Biochemist: The target is a bacterial TIGR04076 family protein: MMAKVRITVVKRPVHEDLIDAYINKERYPDGFGRCPLWDEKKEFIVENWPDEPADFPCDWAWTDIQRDVAMLLFGANPPWMARPGTAISCCSDGFRPVSFLLERIEE

The starting binder is a nanobody, numbered sequentially: QVQLVESGGGLVRTGGSLRLSCAASGSTSGIWAWKWYRQAPGLQREWIATIVRRGGASYASSVEGRFTGSRENEETVYLYLNNLEPEDTAVYYCEVVDHFENKTYWGQGTQVTVSS

In silico complex, binder last:
């Protein structure tokens, strides 16, 4: 298999109600905003799974999504997706989860 | 708590080179990204490069091929500025993203002036 996967940041929700209710306000008196690791670069290529892309900014997000990357590389087409070879995944930050579109690309 | 010091700016001729550094101190284990920006007089701050924890770098199209970012260690990154042009004249800023504190920190900037 010589396919690759493109990772695209497609949404950065902020759960303000959860932040207001549960954040440590002494440590974070101004609250949380969107995760700043994704402000400028939103697209990444997985060249050689299981290797994390060298410019991917968050090792935790990689851990959360890399199995979905693998699933696509192994040929899966999740039936809930409109296009074959795609998946929606996210990081596990409960306050501000980043949403990723994963796309198998043939090259 | 992270404190940043940029350095390495100066006056150079067109075509010249400089090495900027961003040195962090304090609780640095939570730094997951170093970002470089620049701001010319009267213009908005422009993102130019990000160096991530694993050492890879990404660049704005305006500087790609001429600027190279690298991570020296957990506390220091460099930005190599090559083939400088007068349009590169700006104050260059480093911003770090502290993942554990959910904060970003900025330095005071270092001036780069490129003469024709």
């Amino acid at each position: 298999m010589m396919a690759k996967v493109r990772i695209t940041v497609v949404k950065r929700p902020v759960h303000e109600d959860l932040i207001d209710a549960y954040i440590n306000k002494e440590r974070y008196p101004d609250g949380f905003g969107r995760c700043p690791l994704w402000d400028e670069k939103k697209e990444f290529i997985v060249e050689n799974w299981p290797d994390e892309p060298a410019d991917f900014p968050c090792d935790w997000a990689w851990t959360d999504i890399q199995r979905d990357v693998a699933m696509l590389l192994f040929g899966a087409n999740p039936p809930w997706m409109a296009r074959p070879g795609t998946a929606i995944s996210c990081c596990s930050d409960g306050f501000r989860p980043v949403s990723f579109l994963l796309e198998r690309i043939e090259e | 708590q992270v404190q940043l010091v940029e350095s390495g700016g100066g006056l150079v001729r067109t075509g010249g080179s400089l090495r900027l550094s961003c040195a962090a101190s304090g609780s640095t284990s939570g730094i997951w990204a170093w970002k470089w920006y620049r701001q010319a007089p009267g213009l908005q701050r422009e993102w130019i490069a990000t160096i991530v924890r694993r050492g890879g770098a990404s660049y704005a199209s305006s500087v790609e091929g001429r600027f190279t970012g690298s991570r020296e260690n957990e506390e220091t990154v460099y930005l190599y500025l090559n083939n400088l042009e007068p349009e590169d004249t700006a104050v260059y800023y480093c911003e770090v993203v502290d993942h554990f504190e959910n904060k970003t920190y900025w330095g005071q900037g270092t001036q780069v002036t490129v003469s024709s």

How does it sit?

Structural biologist: Mostly on target loops. Its CDR1 residue W32 rests on target C58 and W60, while its K35, Y37 and W47 surround target E40. CDR2 follows the target's E52–P57 stretch, and CDR3 reaches target R27, Y28, F32, P36, L37, W60 and R96. All structures and outcomes here are computed, not measured.

Biochemist: What does R54P/N102D do?

Structural biologist: It is predicted to bind far more weakly, with no reliable pose. Proline cannot keep binder R54's salt bridge to target E52, and aspartate puts a charge against target Y28 and F32. Either could be responsible.

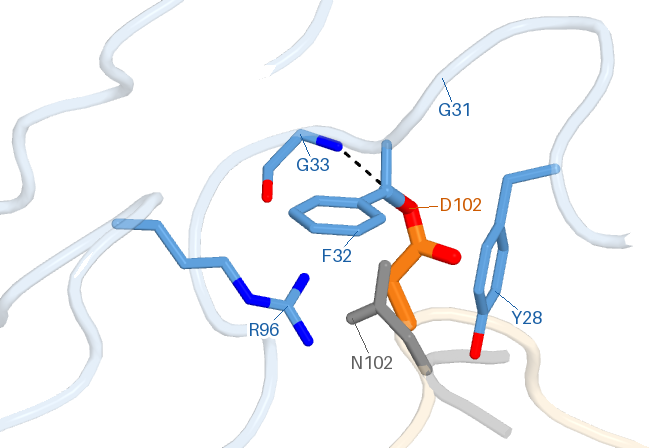
N102D near target Y28, F32 and R96, with the old side chain gray, the new orange and target residues blue. The close-ups each come from a single predicted structure, whose polar contacts are dashed; the discussion ignores those that don't recur across predictions.

Biochemist: And V52A/R53E in CDR2?

Structural biologist: It falls far behind in the prediction, and its placement is uncertain. Alanine shortens a side chain lying against target D55, F56 and P57, while glutamate may repel target D59.

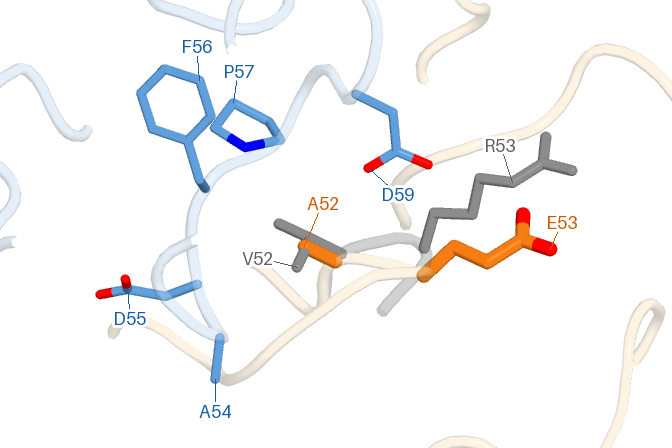
V52A/R53E overlaid on the parent pose, near target D55, P57 and D59.

Biochemist: What about A33N/S58K?

Structural biologist: It is expected to reduce affinity sharply, again without a dependable pose. Binder A33 grazes target L37 and binder S58 meets target K41, so a polar group beside leucine and neighboring positive charges are both suspects.

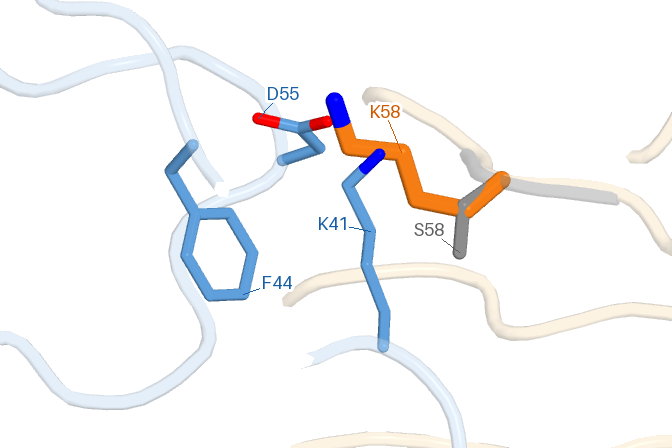
S58K overlaid on the parent pose, near target K41, F44 and D55.

Biochemist: And A33L/V52T?

Structural biologist: It is predicted to bind more tightly and becomes the parent sequence. Leucine reaches nonpolar target L37 and P57. Threonine, valine-sized but bearing a hydroxyl, hydrogen-bonds to the target's A54 backbone. Binder R53 also gains a salt bridge with target D59. Neither mutation can be credited alone.

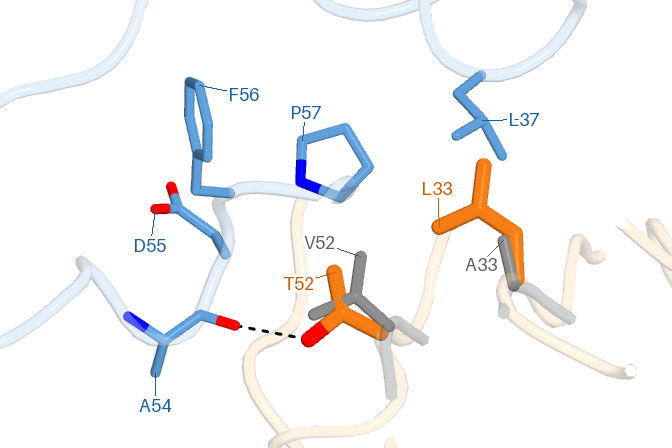
A33L/V52T near target L37, A54 and P57.

Biochemist: What does H99N do in CDR3?

Structural biologist: Predicted affinity is about unchanged, so the parent stays. The side chain trades target W60 for L37, and binder N102 gains a hydrogen bond to the target's G31 backbone. Histidine seems dispensable.

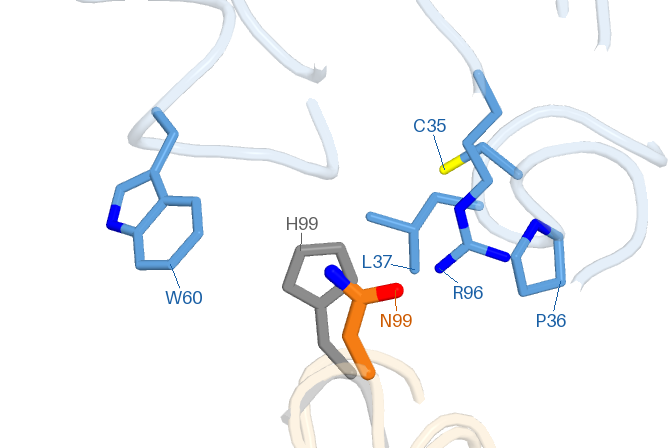
H99N near target P36, L37 and W60.

Biochemist: How about T52M/N102Y?

Structural biologist: It comes out behind in the prediction. Tyrosine keeps contact with target Y28 and F32 and swaps a hydrogen bond to target R96 for one to D93. Methionine cannot hydrogen-bond to target A54 as threonine does, and binder G56's backbone bond to A54 and binder R53's salt bridge also disappear. A loosened CDR2 may be the cost.

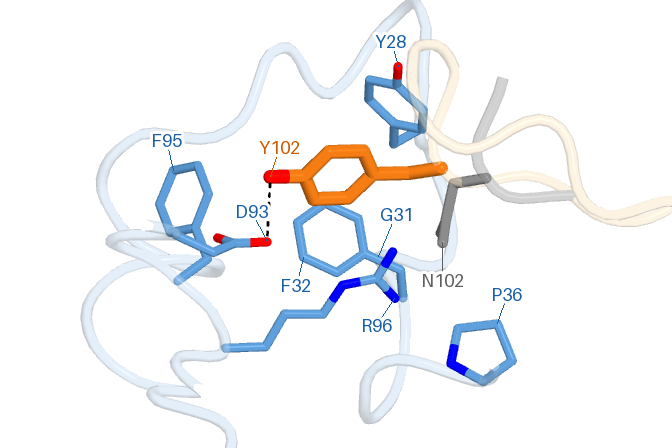
N102Y near target Y28, F32, D93 and R96.

Biochemist: And N102M alone?

Structural biologist: The prediction is level, and the parent is kept. Methionine still lies against target Y28 and F32 but gives up the hydrogen bond to target R96, which therefore seems nonessential.

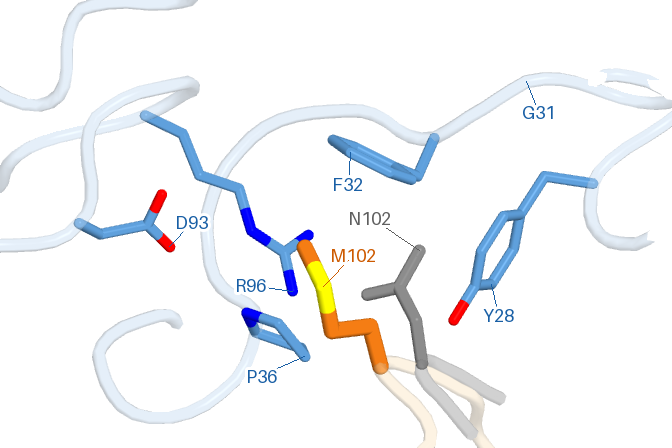
N102M near target Y28, F32 and R96.

Biochemist: What happens with F100D in CDR3?

Structural biologist: It is expected to enhance affinity and is carried forward. The residue's backbone, already hydrogen-bonded to target Y28, now also bonds to target R27. A negative side chain plausibly suits that arginine's neighborhood.

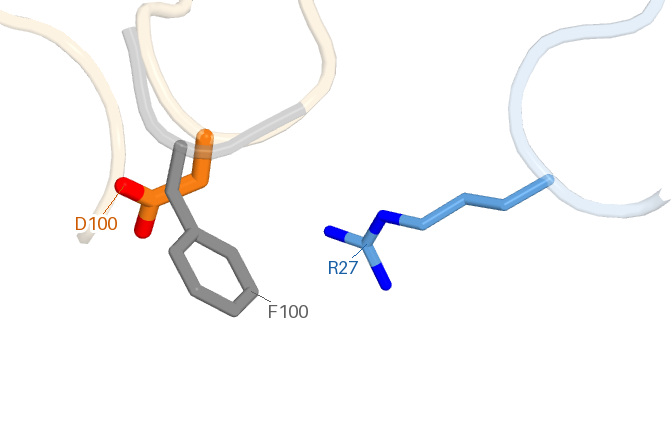
F100D near target R27.

Biochemist: And A57R in CDR2?

Structural biologist: It is predicted to bind more weakly. Both residues only brush target D55, and no salt bridge forms. The contacts don't explain the drop.

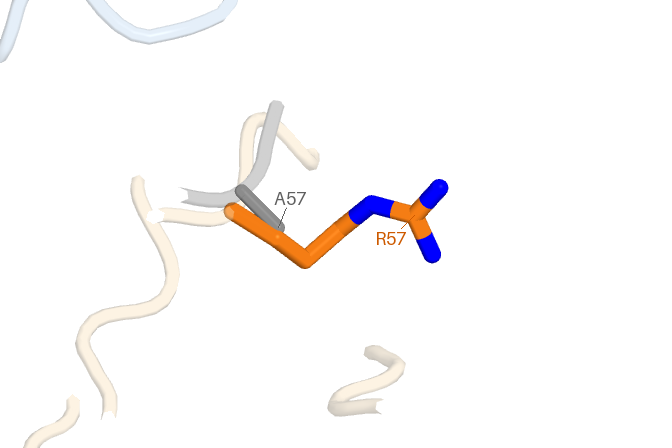
A57R, with no target residue close enough to draw.

Biochemist: What about T52I?

Structural biologist: It comes out behind in the prediction. Isoleucine touches target D55 and P57, but the hydrogen bonds from binder positions 52 and 56 to target A54 vanish. Binder R54 gains polar contacts, apparently without compensating. This suggests threonine's small size and hydroxyl help seat CDR2.

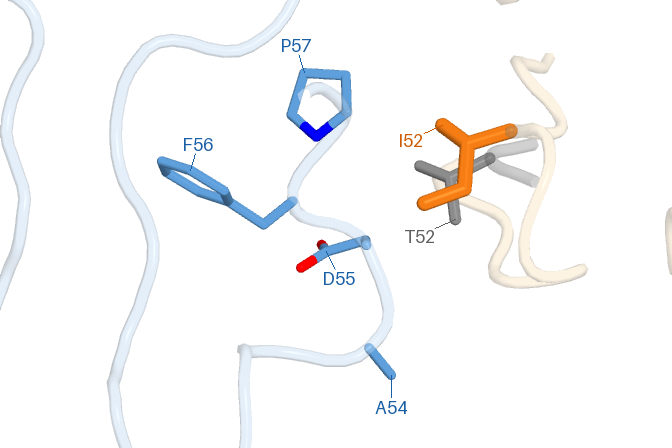
T52I near target A54, D55 and P57.

Biochemist: And L33S/D100N?

Structural biologist: It is expected to reduce affinity greatly. Serine scarcely reaches target L37 and P57, which leucine covers. Asparagine removes the charge, and its backbone bonds to target Y28 but no longer R27. Both losses may matter.

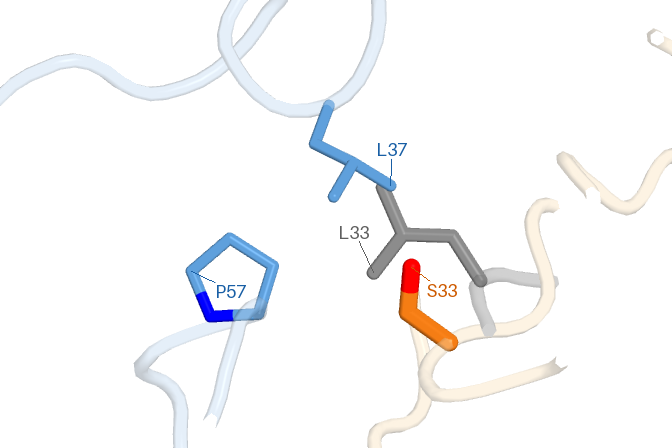
L33S near target L37 and P57.

Biochemist: How does V97D/D100F fare?

Structural biologist: It is predicted to bind much more weakly. Aspartate at 97 keeps target P36 but loses L37, putting a charge on a nonpolar patch. Phenylalanine rests on target W60 instead of bonding to R27 and Y28, and binder K35 loses its salt bridge to target E40. Reversing F100D probably explains part of this.

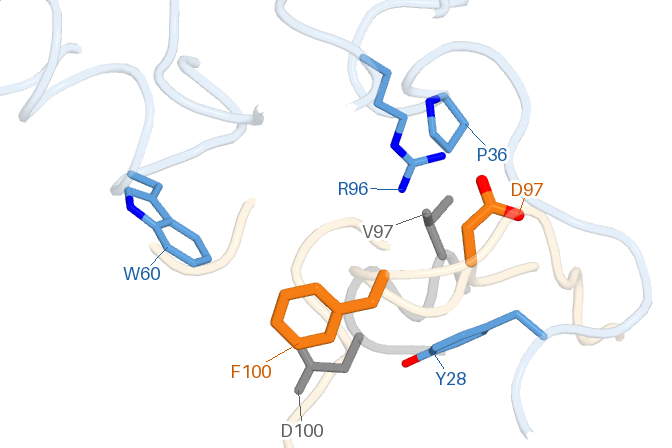
V97D/D100F near target Y28, P36 and W60, with the parent overlaid on the new pose.

Biochemist: And L33I/D100L?

Structural biologist: It trails the parent in the prediction. Isoleucine preserves the contacts with target L37 and P57, while leucine at 100 abandons target R27 and Y28 for W60. Losing aspartate is the likelier cause, though this design doesn't isolate it.

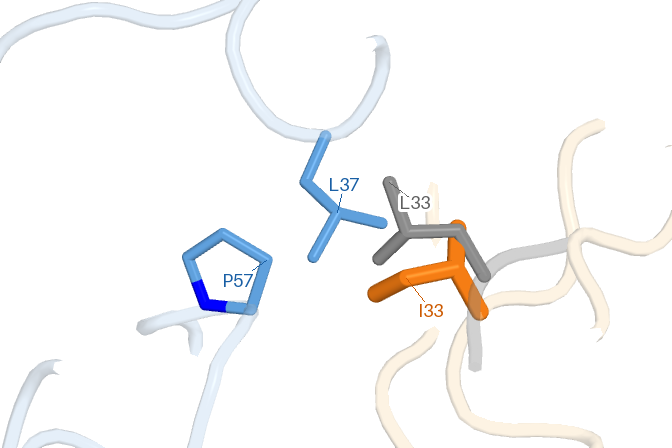
L33I near target L37 and P57.

Biochemist: What about R54K?

Structural biologist: Predicted affinity hardly moves, so arginine stays. Lysine remains positive beside target E52, although contact with target A54 goes, as does binder G56's backbone bond. That bond alone seems not to be decisive.

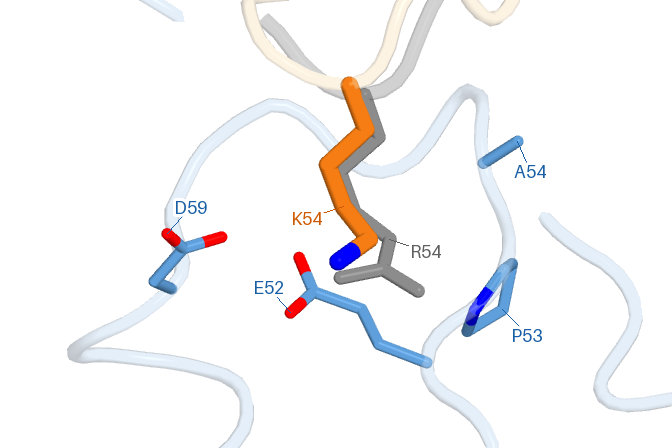
R54K near target E52 and A54.

Biochemist: And G56I/D100N?

Structural biologist: It lands far behind in the prediction. Isoleucine presses against target A54 and D55 in place of glycine's backbone bond, perhaps crowding the loop, and binder S58 leaves target K41. Asparagine at 100 makes no lasting contact. Either mutation could contribute.

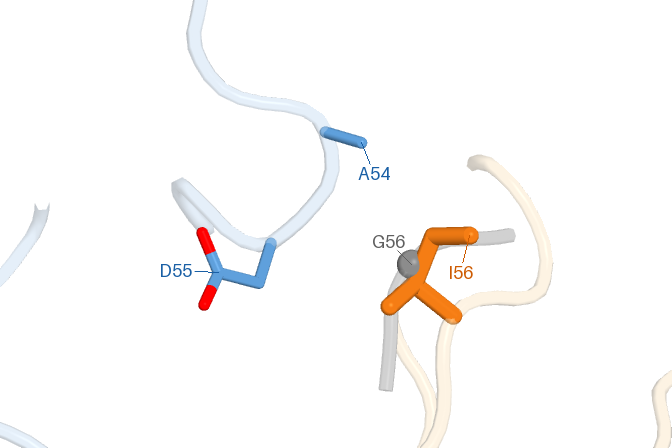
G56I near target A54 and D55.

Biochemist: What does H99M/E101R do?

Structural biologist: It is predicted to bind more tightly and becomes the parent sequence. Flexible, nonpolar methionine covers target P36 and L37, where histidine touches L37 and W60. Arginine forfeits glutamate's salt bridge with target R27 and only skims Y28. However, binder K103 now pairs with target D30, and binder N102 bonds to the target's G31 backbone. CDR3 may settle better, but the credit can't be divided.

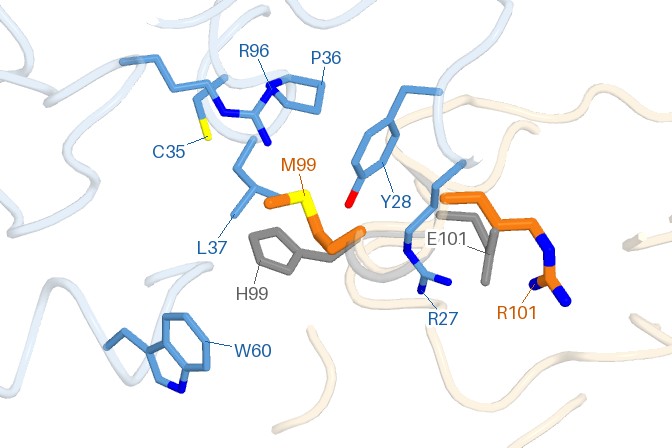
H99M/E101R near target R27, Y28, P36 and L37.

Biochemist: And L33S/R54L?

Structural biologist: It is expected to reduce affinity severely, and no trustworthy pose emerges. Serine probably uncovers target L37 and P57, while leucine cannot keep arginine's salt bridge to target E52.

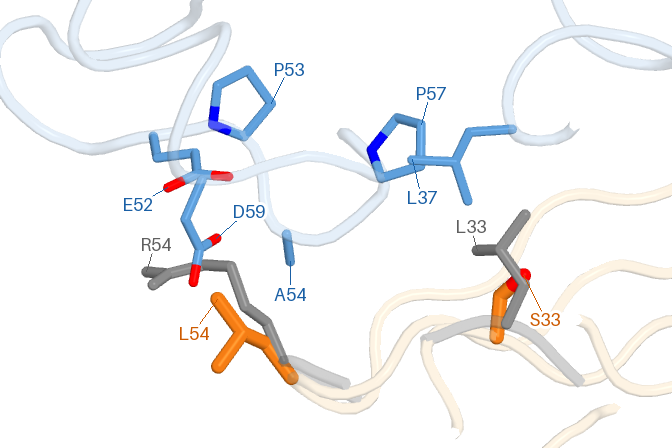
L33S/R54L overlaid on the parent pose, near target L37, E52 and P57.

Biochemist: Which design is best overall?

Structural biologist: The one carrying A33L/V52T/H99M/F100D/E101R, which has a confidently modelled interface and comes out far ahead of the start in the prediction: QVQLVESGGGLVRTGGSLRLSCAASGSTSGIWLWKWYRQAPGLQREWIATITRRGGASYASSVEGRFTGSRENEETVYLYLNNLEPEDTAVYYCEVVDMDRNKTYWGQGTQVTVSS

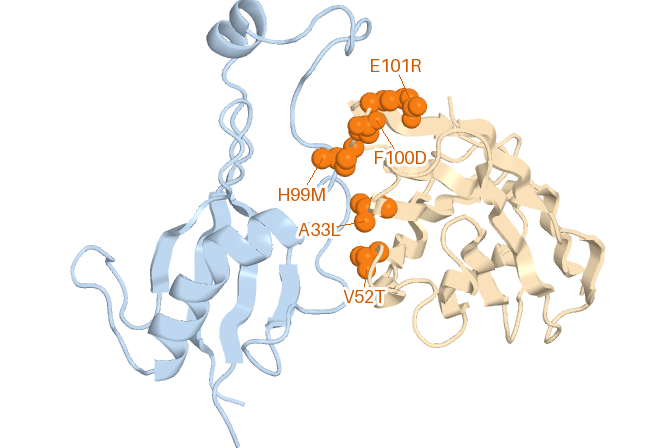
The final complex, target pale blue and binder pale orange, with mutated side chains as orange spheres.

Biochemist: So what does this target want?

Structural biologist: The predictions favor nonpolar cover for target P36, L37, P57 and W60, supplied by binder W32, L33, V97 and M99. They favor threonine at binder 52, bonded to the target's A54 backbone, and aspartate at 100, which finally forms a salt bridge with target R27. Positive binder residues face the target's acids: K35 meets E40, R53 meets D59, R54 meets E52 and K103 meets D30. Framework Y37 and W47 also hold target E40, though neither is varied. There is latitude for lysine at binder 54, asparagine at 99 and methionine at 102.

The predictions argue against bulkier nonpolar residues at binder 52, arginine at 57 and replacing D100. On the weaker evidence of paired mutations, they also discourage polar residues at 33, acid at 97, bulk at 56, lysine at 58 and losing the positive charge at 53 or 54.